The target was a bacterial PglD N-terminal domain-containing protein.

Target sequence: MNKINIVICGISDAAEIFYLATIESGLIVAGVVDDSMAGKKWLNFPVNEVASLKDNTKYDFIIIGDIDNCYELAKQLSDLSISDDMYQVCTGLTD

Starting nanobody, numbered sequentially like the target: DVQLVESGGGLVQPGGSLRLSCAASESIAGIHLLAWYRQGPGEQRELVAVIFKSDRTKYADSVKGRFTISRDNAKNMVYLLMSNLRPEDTAVYYCNRILYDPWGQGTQVTVSS

Here is the predicted structure of the unmutated complex.
Amino acid sequence: MNKINIVICGISDAAEIFYLATIESGLIVAGVVDDSMAGKKWLNFPVNEVASLKDNTKYDFIIIGDIDNCYELAKQLSDLSISDDMYQVCTGLTD
Amino acid sequence: DVQLVESGGGLVQPGGSLRLSCAASESIAGIHLLAWYRQGPGEQRELVAVIFKSDRTKYADSVKGRFTISRDNAKNMVYLLMSNLRPEDTAVYYCNRILYDPWGQGTQVTVSS
């Protein structure tokens, strides 16, 4: 079983669109992180803090789901020493 | 938009090899996830191989060790090298960037027994 595990980082109106697109592409949503929603659920996923991505490496790629704050989230991921190849800075999402 | 056009399909005997090509209309260097999918007769489309921007790759279990996905950013091409082909690999093969529509026409691969 070859699964590509995606974490959605940042919850906004766009995040649900990214969730649906991920499922349609045959990928798995393995987790959801968002500091403002941490401890709650989103689409039946438990939401963890963004910093949890440093301790949990069971994912292949991070989709930034909050377009309006994507540079701030990208900076958070960089500060956690997550390689820039593991996520996309938002300016290329619709190119 | 980036347009992706598949080619290179054909009729091949079991055990044979084939290289599929996917030509992009624009630069793919910044695209994080590119993939090959396939759809067999009466089946749902399934993910076959993924290549990341870092050139890391992942494969469906059914093709691991037999198929190789690669990309050439200078030529804006994605490839799928298929070896040791089996009748169950018979399908229309599609190239797409993950999280985007629409799908191309695909390229037919037929492995005759």

All structures and effects on binding here were computed, and none has been tested by experiment.

## Trial 1: Y59W/L99V

We began with Y59W/L99V, which brought a predicted loss of affinity. In the binder, CDR2's Tyr59 had made a backbone hydrogen bond to target Asn2. CDR3's Leu99 had rested against target Ala21, Thr22 and Ile63, its backbone bonding to Ser25. The variant could not be placed reliably. Valine may have been too short for that patch, but the bulkier tryptophan could also have been responsible.

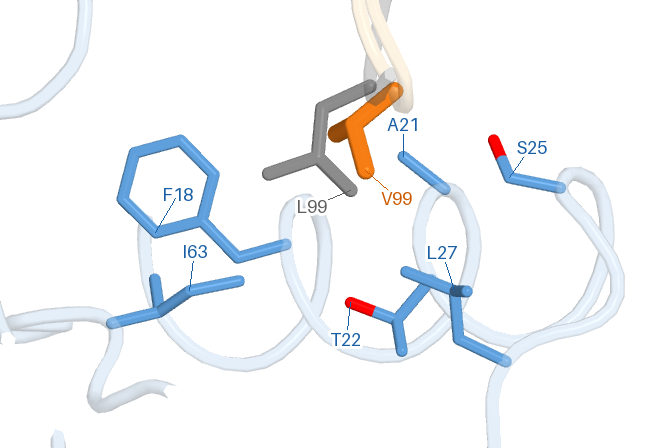
L99V near target Ala21, Thr22 and Ile63, with the old side chain gray, the new one orange and target residues blue. The close-ups each come from a single predicted structure, whose polar contacts are dashed; the text goes by what most predictions agree on, which may be fewer bonds.

## Trial 2: L33S/F52R

L33S/F52R was compared with the best design so far, still the starting one, and its predicted binding was worse. The binder's Leu33, in CDR1, had lain against target Phe61, and its Phe52, in CDR2, against target Asp60. No dependable complex emerged. Arginine might seem a natural partner for aspartate, but together the mutations probably gave up useful nonpolar surface.

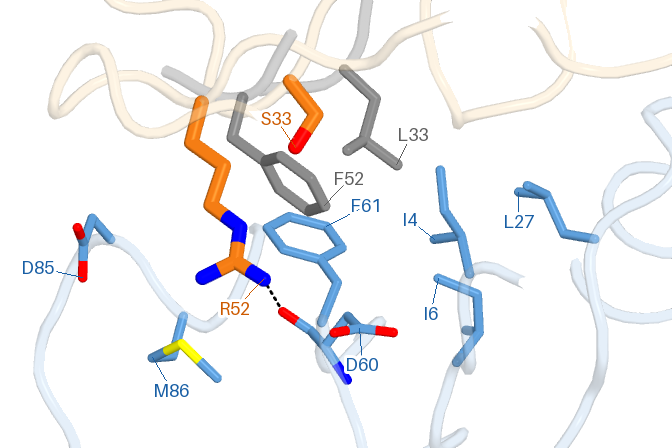
L33S/F52R near target Asp60 and Phe61.

## Trial 3: G30A

As I read the prediction, G30A was a non-event for binding. The binder's Gly30, in CDR1, had only grazed target Gln88, and alanine found no lasting partner. Binder Leu99 lost its backbone bond to target Ser25, apparently at little cost. I kept the starting design.

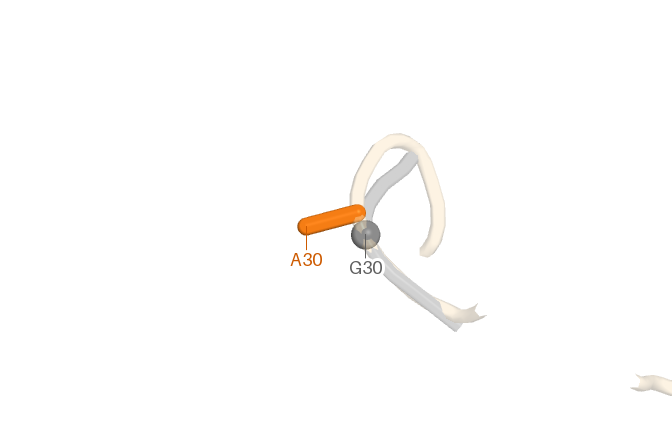
G30A, with no target residue close enough to be drawn.

## Trial 4: K58D/I98F

K58D/I98F destabilized the modeled complex. The binder's Lys58, in CDR2, had formed a salt bridge with target Asp60, touched Ile4 and hydrogen-bonded to the Lys3 backbone. Its Ile98, in CDR3, had contacted target Ser25 and Leu27. The variant's position was uncertain. Putting a negative charge beside Asp60 was a plausible cause, though the larger phenylalanine may have contributed.

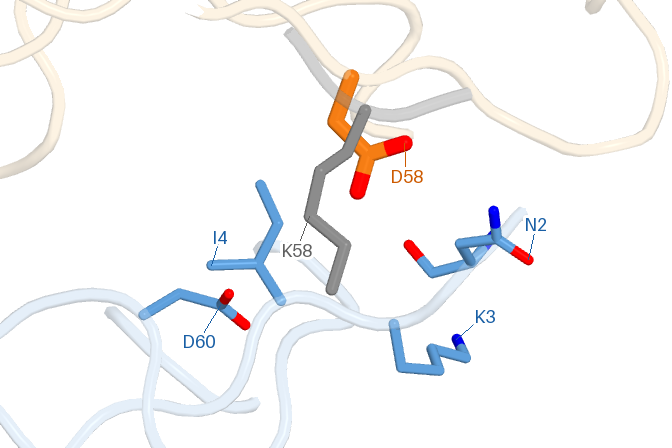
K58D near target Lys3, Ile4 and Asp60.

## Trial 5: I31W/H32N/S54Y

Predicted affinity following I31W/H32N/S54Y turned out far higher. In CDR1, binder His32 had simply leaned on target Phe61 and Gln88. Asn32 kept the Phe61 contact, reached Asp85 and hydrogen-bonded to the target backbone at Asp84 and Tyr87, while its own backbone bonded to Gln88. In CDR2, binder Ser54 had touched target Asp85, whereas Tyr54 lay along Asp84 and Asp85 and hydrogen-bonded to Asp84. Binder Trp31 merely brushed target Gln88, where isoleucine had made no lasting contact.

The binder's other contacts shifted too. Gly30 gained a backbone bond to target Gln88, Lys53 met target Asp84, and Phe52 moved from target Asp60 to Phe61. Arg56 lost its salt bridge to target Asp60, and Leu99 its bond to target Ser25. I suspect the richer hydrogen bonding to this target loop drove the gain, though no mutation was tested alone. This became the best design so far.

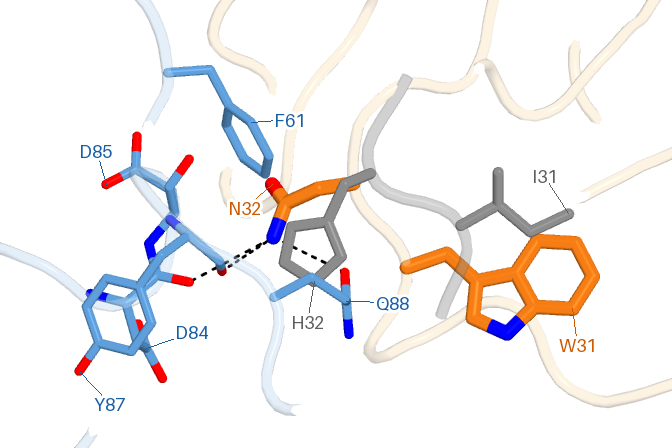
I31W/H32N near target Phe61, Asp84, Asp85, Tyr87 and Gln88.

## Trial 6: L33Y

With L33Y, the complex was predicted to form far less readily. Binder Leu33 had sat against target Phe61, and with tyrosine there the binder found no convincing placement. Considering the earlier serine variant too, I inferred that this spot favored a medium-sized nonpolar side chain.

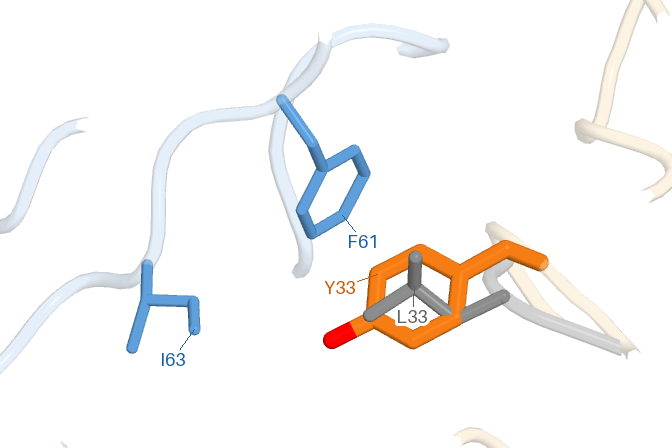
L33Y laid onto the earlier design's pose, near target Phe61 and Ile63.

## Trial 7: R56Y

R56Y gave a large predicted loss of affinity. By now the binder's Arg56, in CDR2, formed a salt bridge with target Asp85 and hydrogen-bonded to the backbone at Asp60 and Asp85. The variant yielded no trustworthy arrangement. Tyrosine lacks both the charge and the branched hydrogen-bonding tip that probably let arginine link these acidic loops.

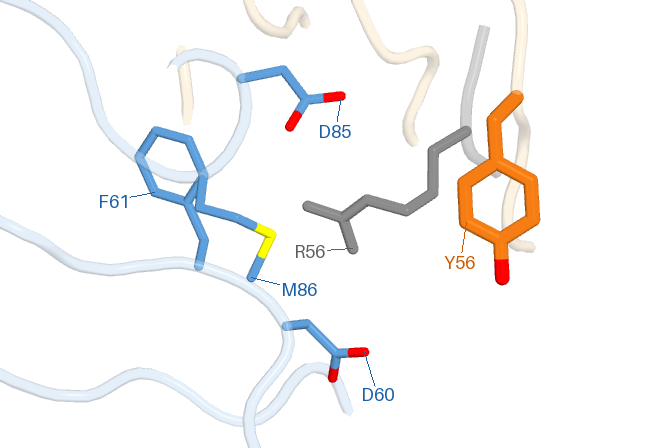
R56Y near target Asp60 and Asp85.

## Trial 8: R56K/K58N

Against the best design so far, R56K/K58N was predicted to bind far worse. Binder Arg56 and Lys58 had paired with target Asp85 and Asp60, respectively, and the variant could not be positioned with confidence. Lysine preserved the charge at 56 but perhaps not arginine's bonding geometry, while asparagine removed the charge at 58. Either could have mattered.

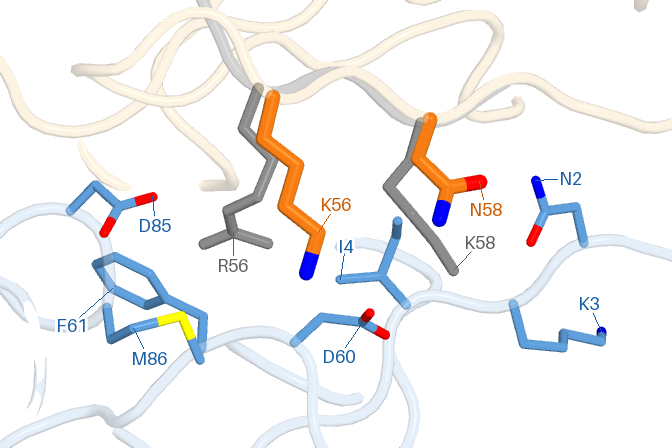
R56K/K58N laid onto the earlier design's pose, near target Ile4, Asp60 and Asp85.

## Trial 9: L34I/K58T/Y100R

I read L34I/K58T/Y100R as a predicted loss for binding. Binder Thr58 still touched target Ile4 and hydrogen-bonded to Asn2, but the Asp60 salt bridge was gone. In CDR3, binder Tyr100 had rested on target Gln88 and Leu93, while arginine only skimmed Thr91, Gly92 and Thr94. Neither residue at CDR1 position 34 engaged the target steadily. Binder Gly30 and Asn32 also lost hydrogen bonds, so the cost may have been spread widely.

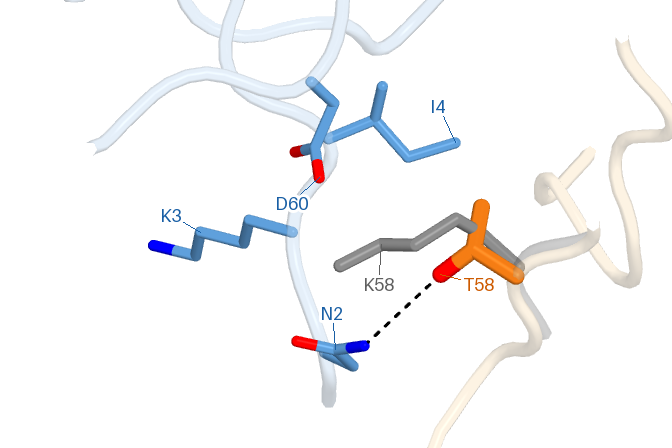
K58T near target Asn2, Ile4 and Asp60.

## Trial 10: D55G/K58N

D55G/K58N strongly destabilized the predicted complex. Binder Asn58 kept target Ile4 but lost Asp60. CDR2 position 55 had no stable partner before or after, yet binder Lys53 let go of target Asp84 and Asp85, and binder Arg56 lost its bond to the Asp85 backbone. The missing salt bridge probably hurt, and glycine may have loosened the loop.

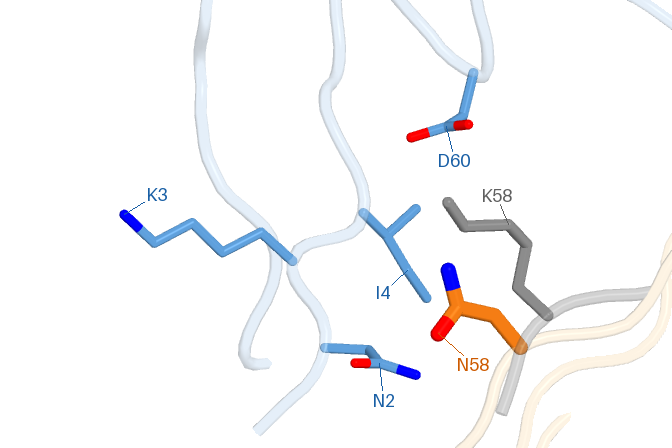
K58N near target Ile4 and Asp60.

## Trial 11: Y59T

After Y59T, computed affinity came out higher. Binder Tyr59 had by then been only in marginal contact with target Asn2, and Thr59 made a backbone hydrogen bond to it. Since the bond used the main chain, the smaller residue may simply have let the backbone settle better. I carried Y59T forward.

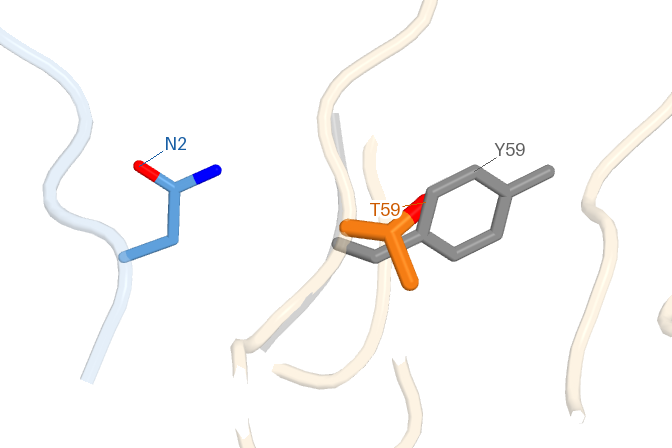
Y59T beside target Asn2.

## Trial 12: G30N/D101G

With G30N/D101G, the complex was expected to form more readily. Binder Asn30 made the same backbone bond to target Gln88 as glycine had, and CDR3 position 101 had no persistent contact either way. The contacts did not explain the gain. Binder Asp101 had been near target Glu24 in the starting design, so reduced repulsion was a possibility. Both mutations joined the best design so far.

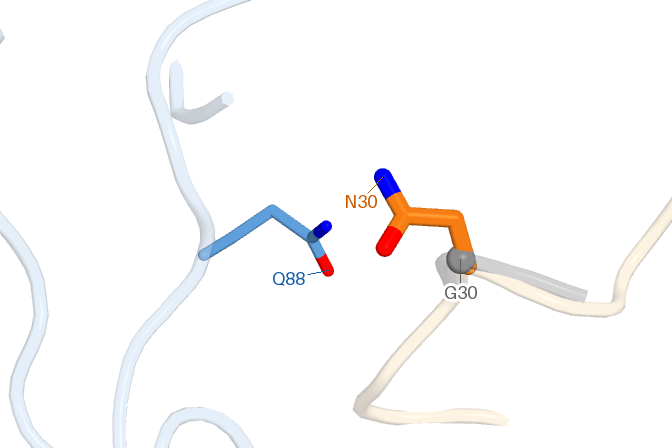
G30N beside target Gln88.

## Trial 13: N32H/Y54I

N32H/Y54I produced a steep fall in predicted affinity. Binder His32 retained the bonds to the target backbone at Asp84 and Tyr87, but lost asparagine's hydrogen bonding to Gln88. Binder Ile54 scarcely reached target Asp85 and lacked tyrosine's bond to Asp84. Binder Lys53 traded its packing against those aspartates for a backbone bond to Asp85. Both replaced residues had probably suited this polar loop better.

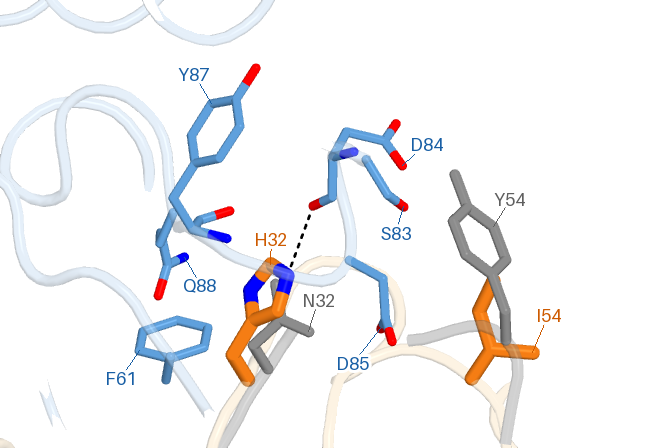
N32H/Y54I near target Asp84, Asp85, Tyr87 and Gln88.

## Trial 14: Y100K

Set beside the best design so far, Y100K was judged a weaker binder in the model. Binder Tyr100 had now been lying against target Thr94 and Asp95, and lysine exchanged that for a hydrogen bond to the Thr91 backbone. As with arginine earlier, a flexible, charged chain seemed a poor substitute for the broad ring.

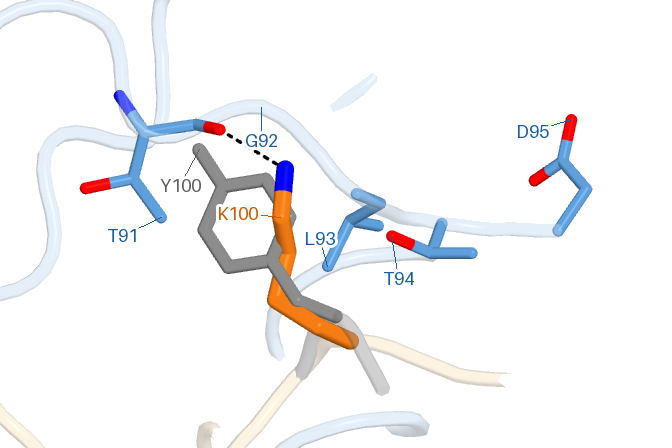
Y100K near target Thr91, Thr94 and Asp95.

## Trial 15: R56E/L99I

To my eye, R56E/L99I was a large predicted loss for binding. Binder Glu56 kept none of arginine's bonds to target Asp60 and Asp85. Binder Ile99 actually extended leucine's contacts with target Ala21 and Ile63 to Phe18, Thr22 and Leu27. Binder Tyr100 gained contacts too, while Asn32 and Lys53 lost some. Charge reversal beside the target's aspartates probably outweighed any extra packing.

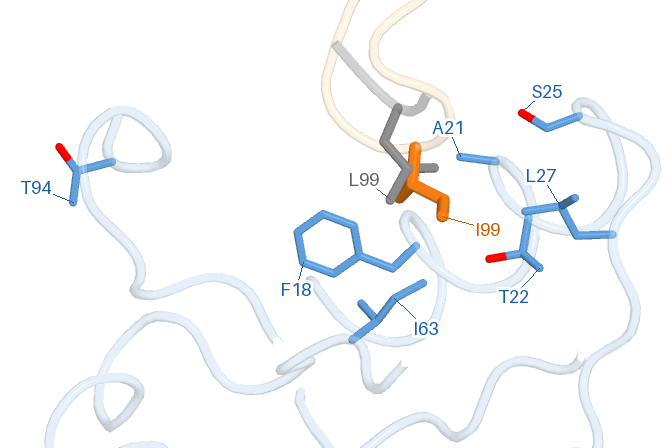
L99I near target Phe18, Ala21, Thr22, Leu27 and Ile63.

## Trial 16: F52K/Y54R/I98Y

In the model, F52K/Y54R/I98Y greatly destabilized the complex. Binder Lys52 exchanged phenylalanine's contact with target Phe61 for a bond to the Asp60 backbone. Binder Arg54 replaced tyrosine's packing and hydrogen bond with a salt bridge to target Asp84. Binder Tyr98 reached beyond target Leu27 to Ile6, Thr22 and Phe61, hydrogen-bonding to Thr22. Meanwhile, binder Asn30 and Asn32 lost backbone bonds to target Gln88. The new polar contacts apparently could not repay the lost rings and the disturbed CDR1.

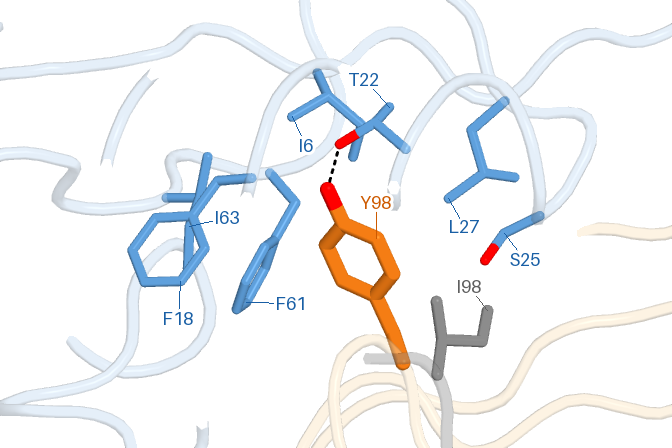
I98Y near target Ile6, Thr22, Leu27 and Phe61.

## Trial 17: L33N/V50Y/Y54T

Expected affinity following L33N/V50Y/Y54T was far lower. The binder's Leu33 had touched target Phe61, its Val50 in CDR2 target Ile4, and its Tyr54 target Asp84 and Asp85. No reliable complex was found. Added polarity at 33, crowding at 50 and lost reach at 54 were all plausible causes.

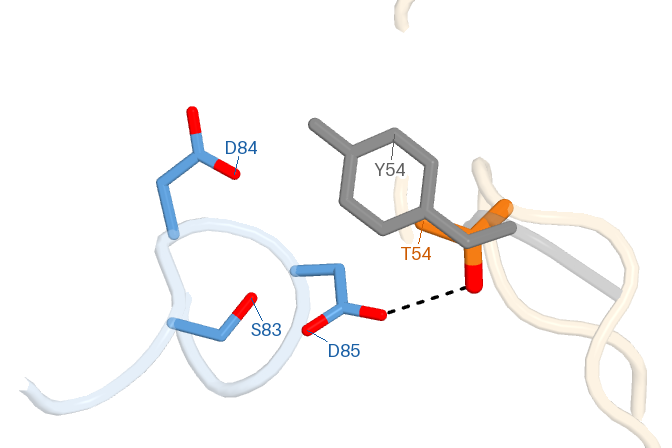
Y54T near target Asp84 and Asp85.

## Trial 18: N30Y/Y54S/K58Y

With N30Y/Y54S/K58Y, the modeled complex formed far less readily. Binder Asn30 had bonded to target Gln88 through its backbone, Tyr54 had engaged target Asp84, and Lys58 had paired with target Asp60. The variant's placement was unresolved. Losing both the ring at 54 and the charge at 58 was a likely explanation, though tyrosine at 30 may have added to it.

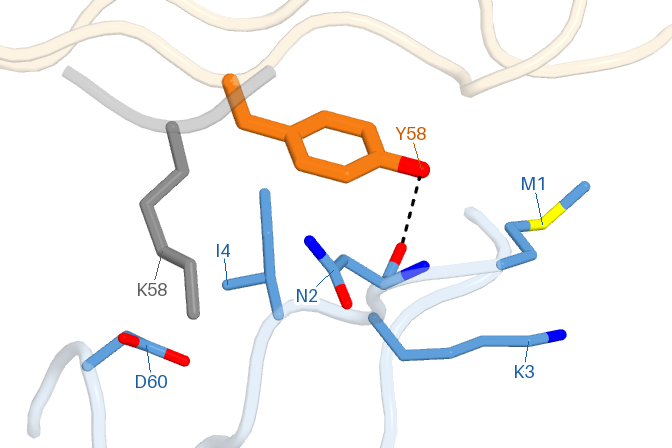
K58Y near target Lys3, Ile4 and Asp60.

## What the predictions favored

The best design overall came from trial 12 and carried G30N/I31W/H32N/S54Y/Y59T/D101G. It was predicted to bind far better than the starting nanobody, with a confidently modeled interface.

Final sequence: DVQLVESGGGLVQPGGSLRLSCAASESIANWNLLAWYRQGPGEQRELVAVIFKYDRTKTADSVKGRFTISRDNAKNMVYLLMSNLRPEDTAVYYCNRILYGPWGQGTQVTVSS

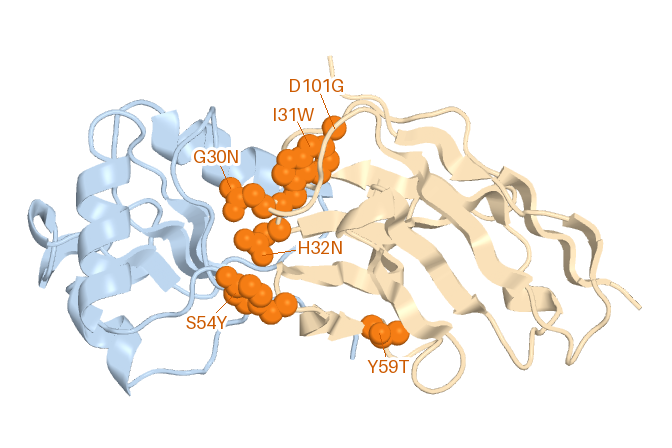
The final complex, with the target pale blue, the binder pale orange and side chains that differ from the start as orange spheres.

The predictions favored hydrogen bonding to the target loop from Asp84 to Gln88, supplied by a compact amide at binder position 32, a tyrosine at 54 and the backbone at 30. They also favored positive charges facing the target's aspartates: binder Lys53 at Asp84, Arg56 at Asp85 and Lys58 at Asp60.

Nonpolar contacts completed the interface. The binder's Leu33 and Phe52 covered target Phe61, its Leu47 and Val50 met target Ile4, and its Ile98 and Leu99 lay against target Leu27, Ala21 and Ile63. At the binder's edges, the models preferred tyrosine to lysine at 100 and threonine to tyrosine at 59.

The clearest things to avoid, each tested alone, were tyrosine at binder position 33 or 56 and lysine at 100. Every variant that replaced the binder's Lys58, Tyr54 or Phe52 was also predicted to bind worse, though always alongside other mutations. The predictions favored preserving those charges and rings, even when a replacement offered new contacts.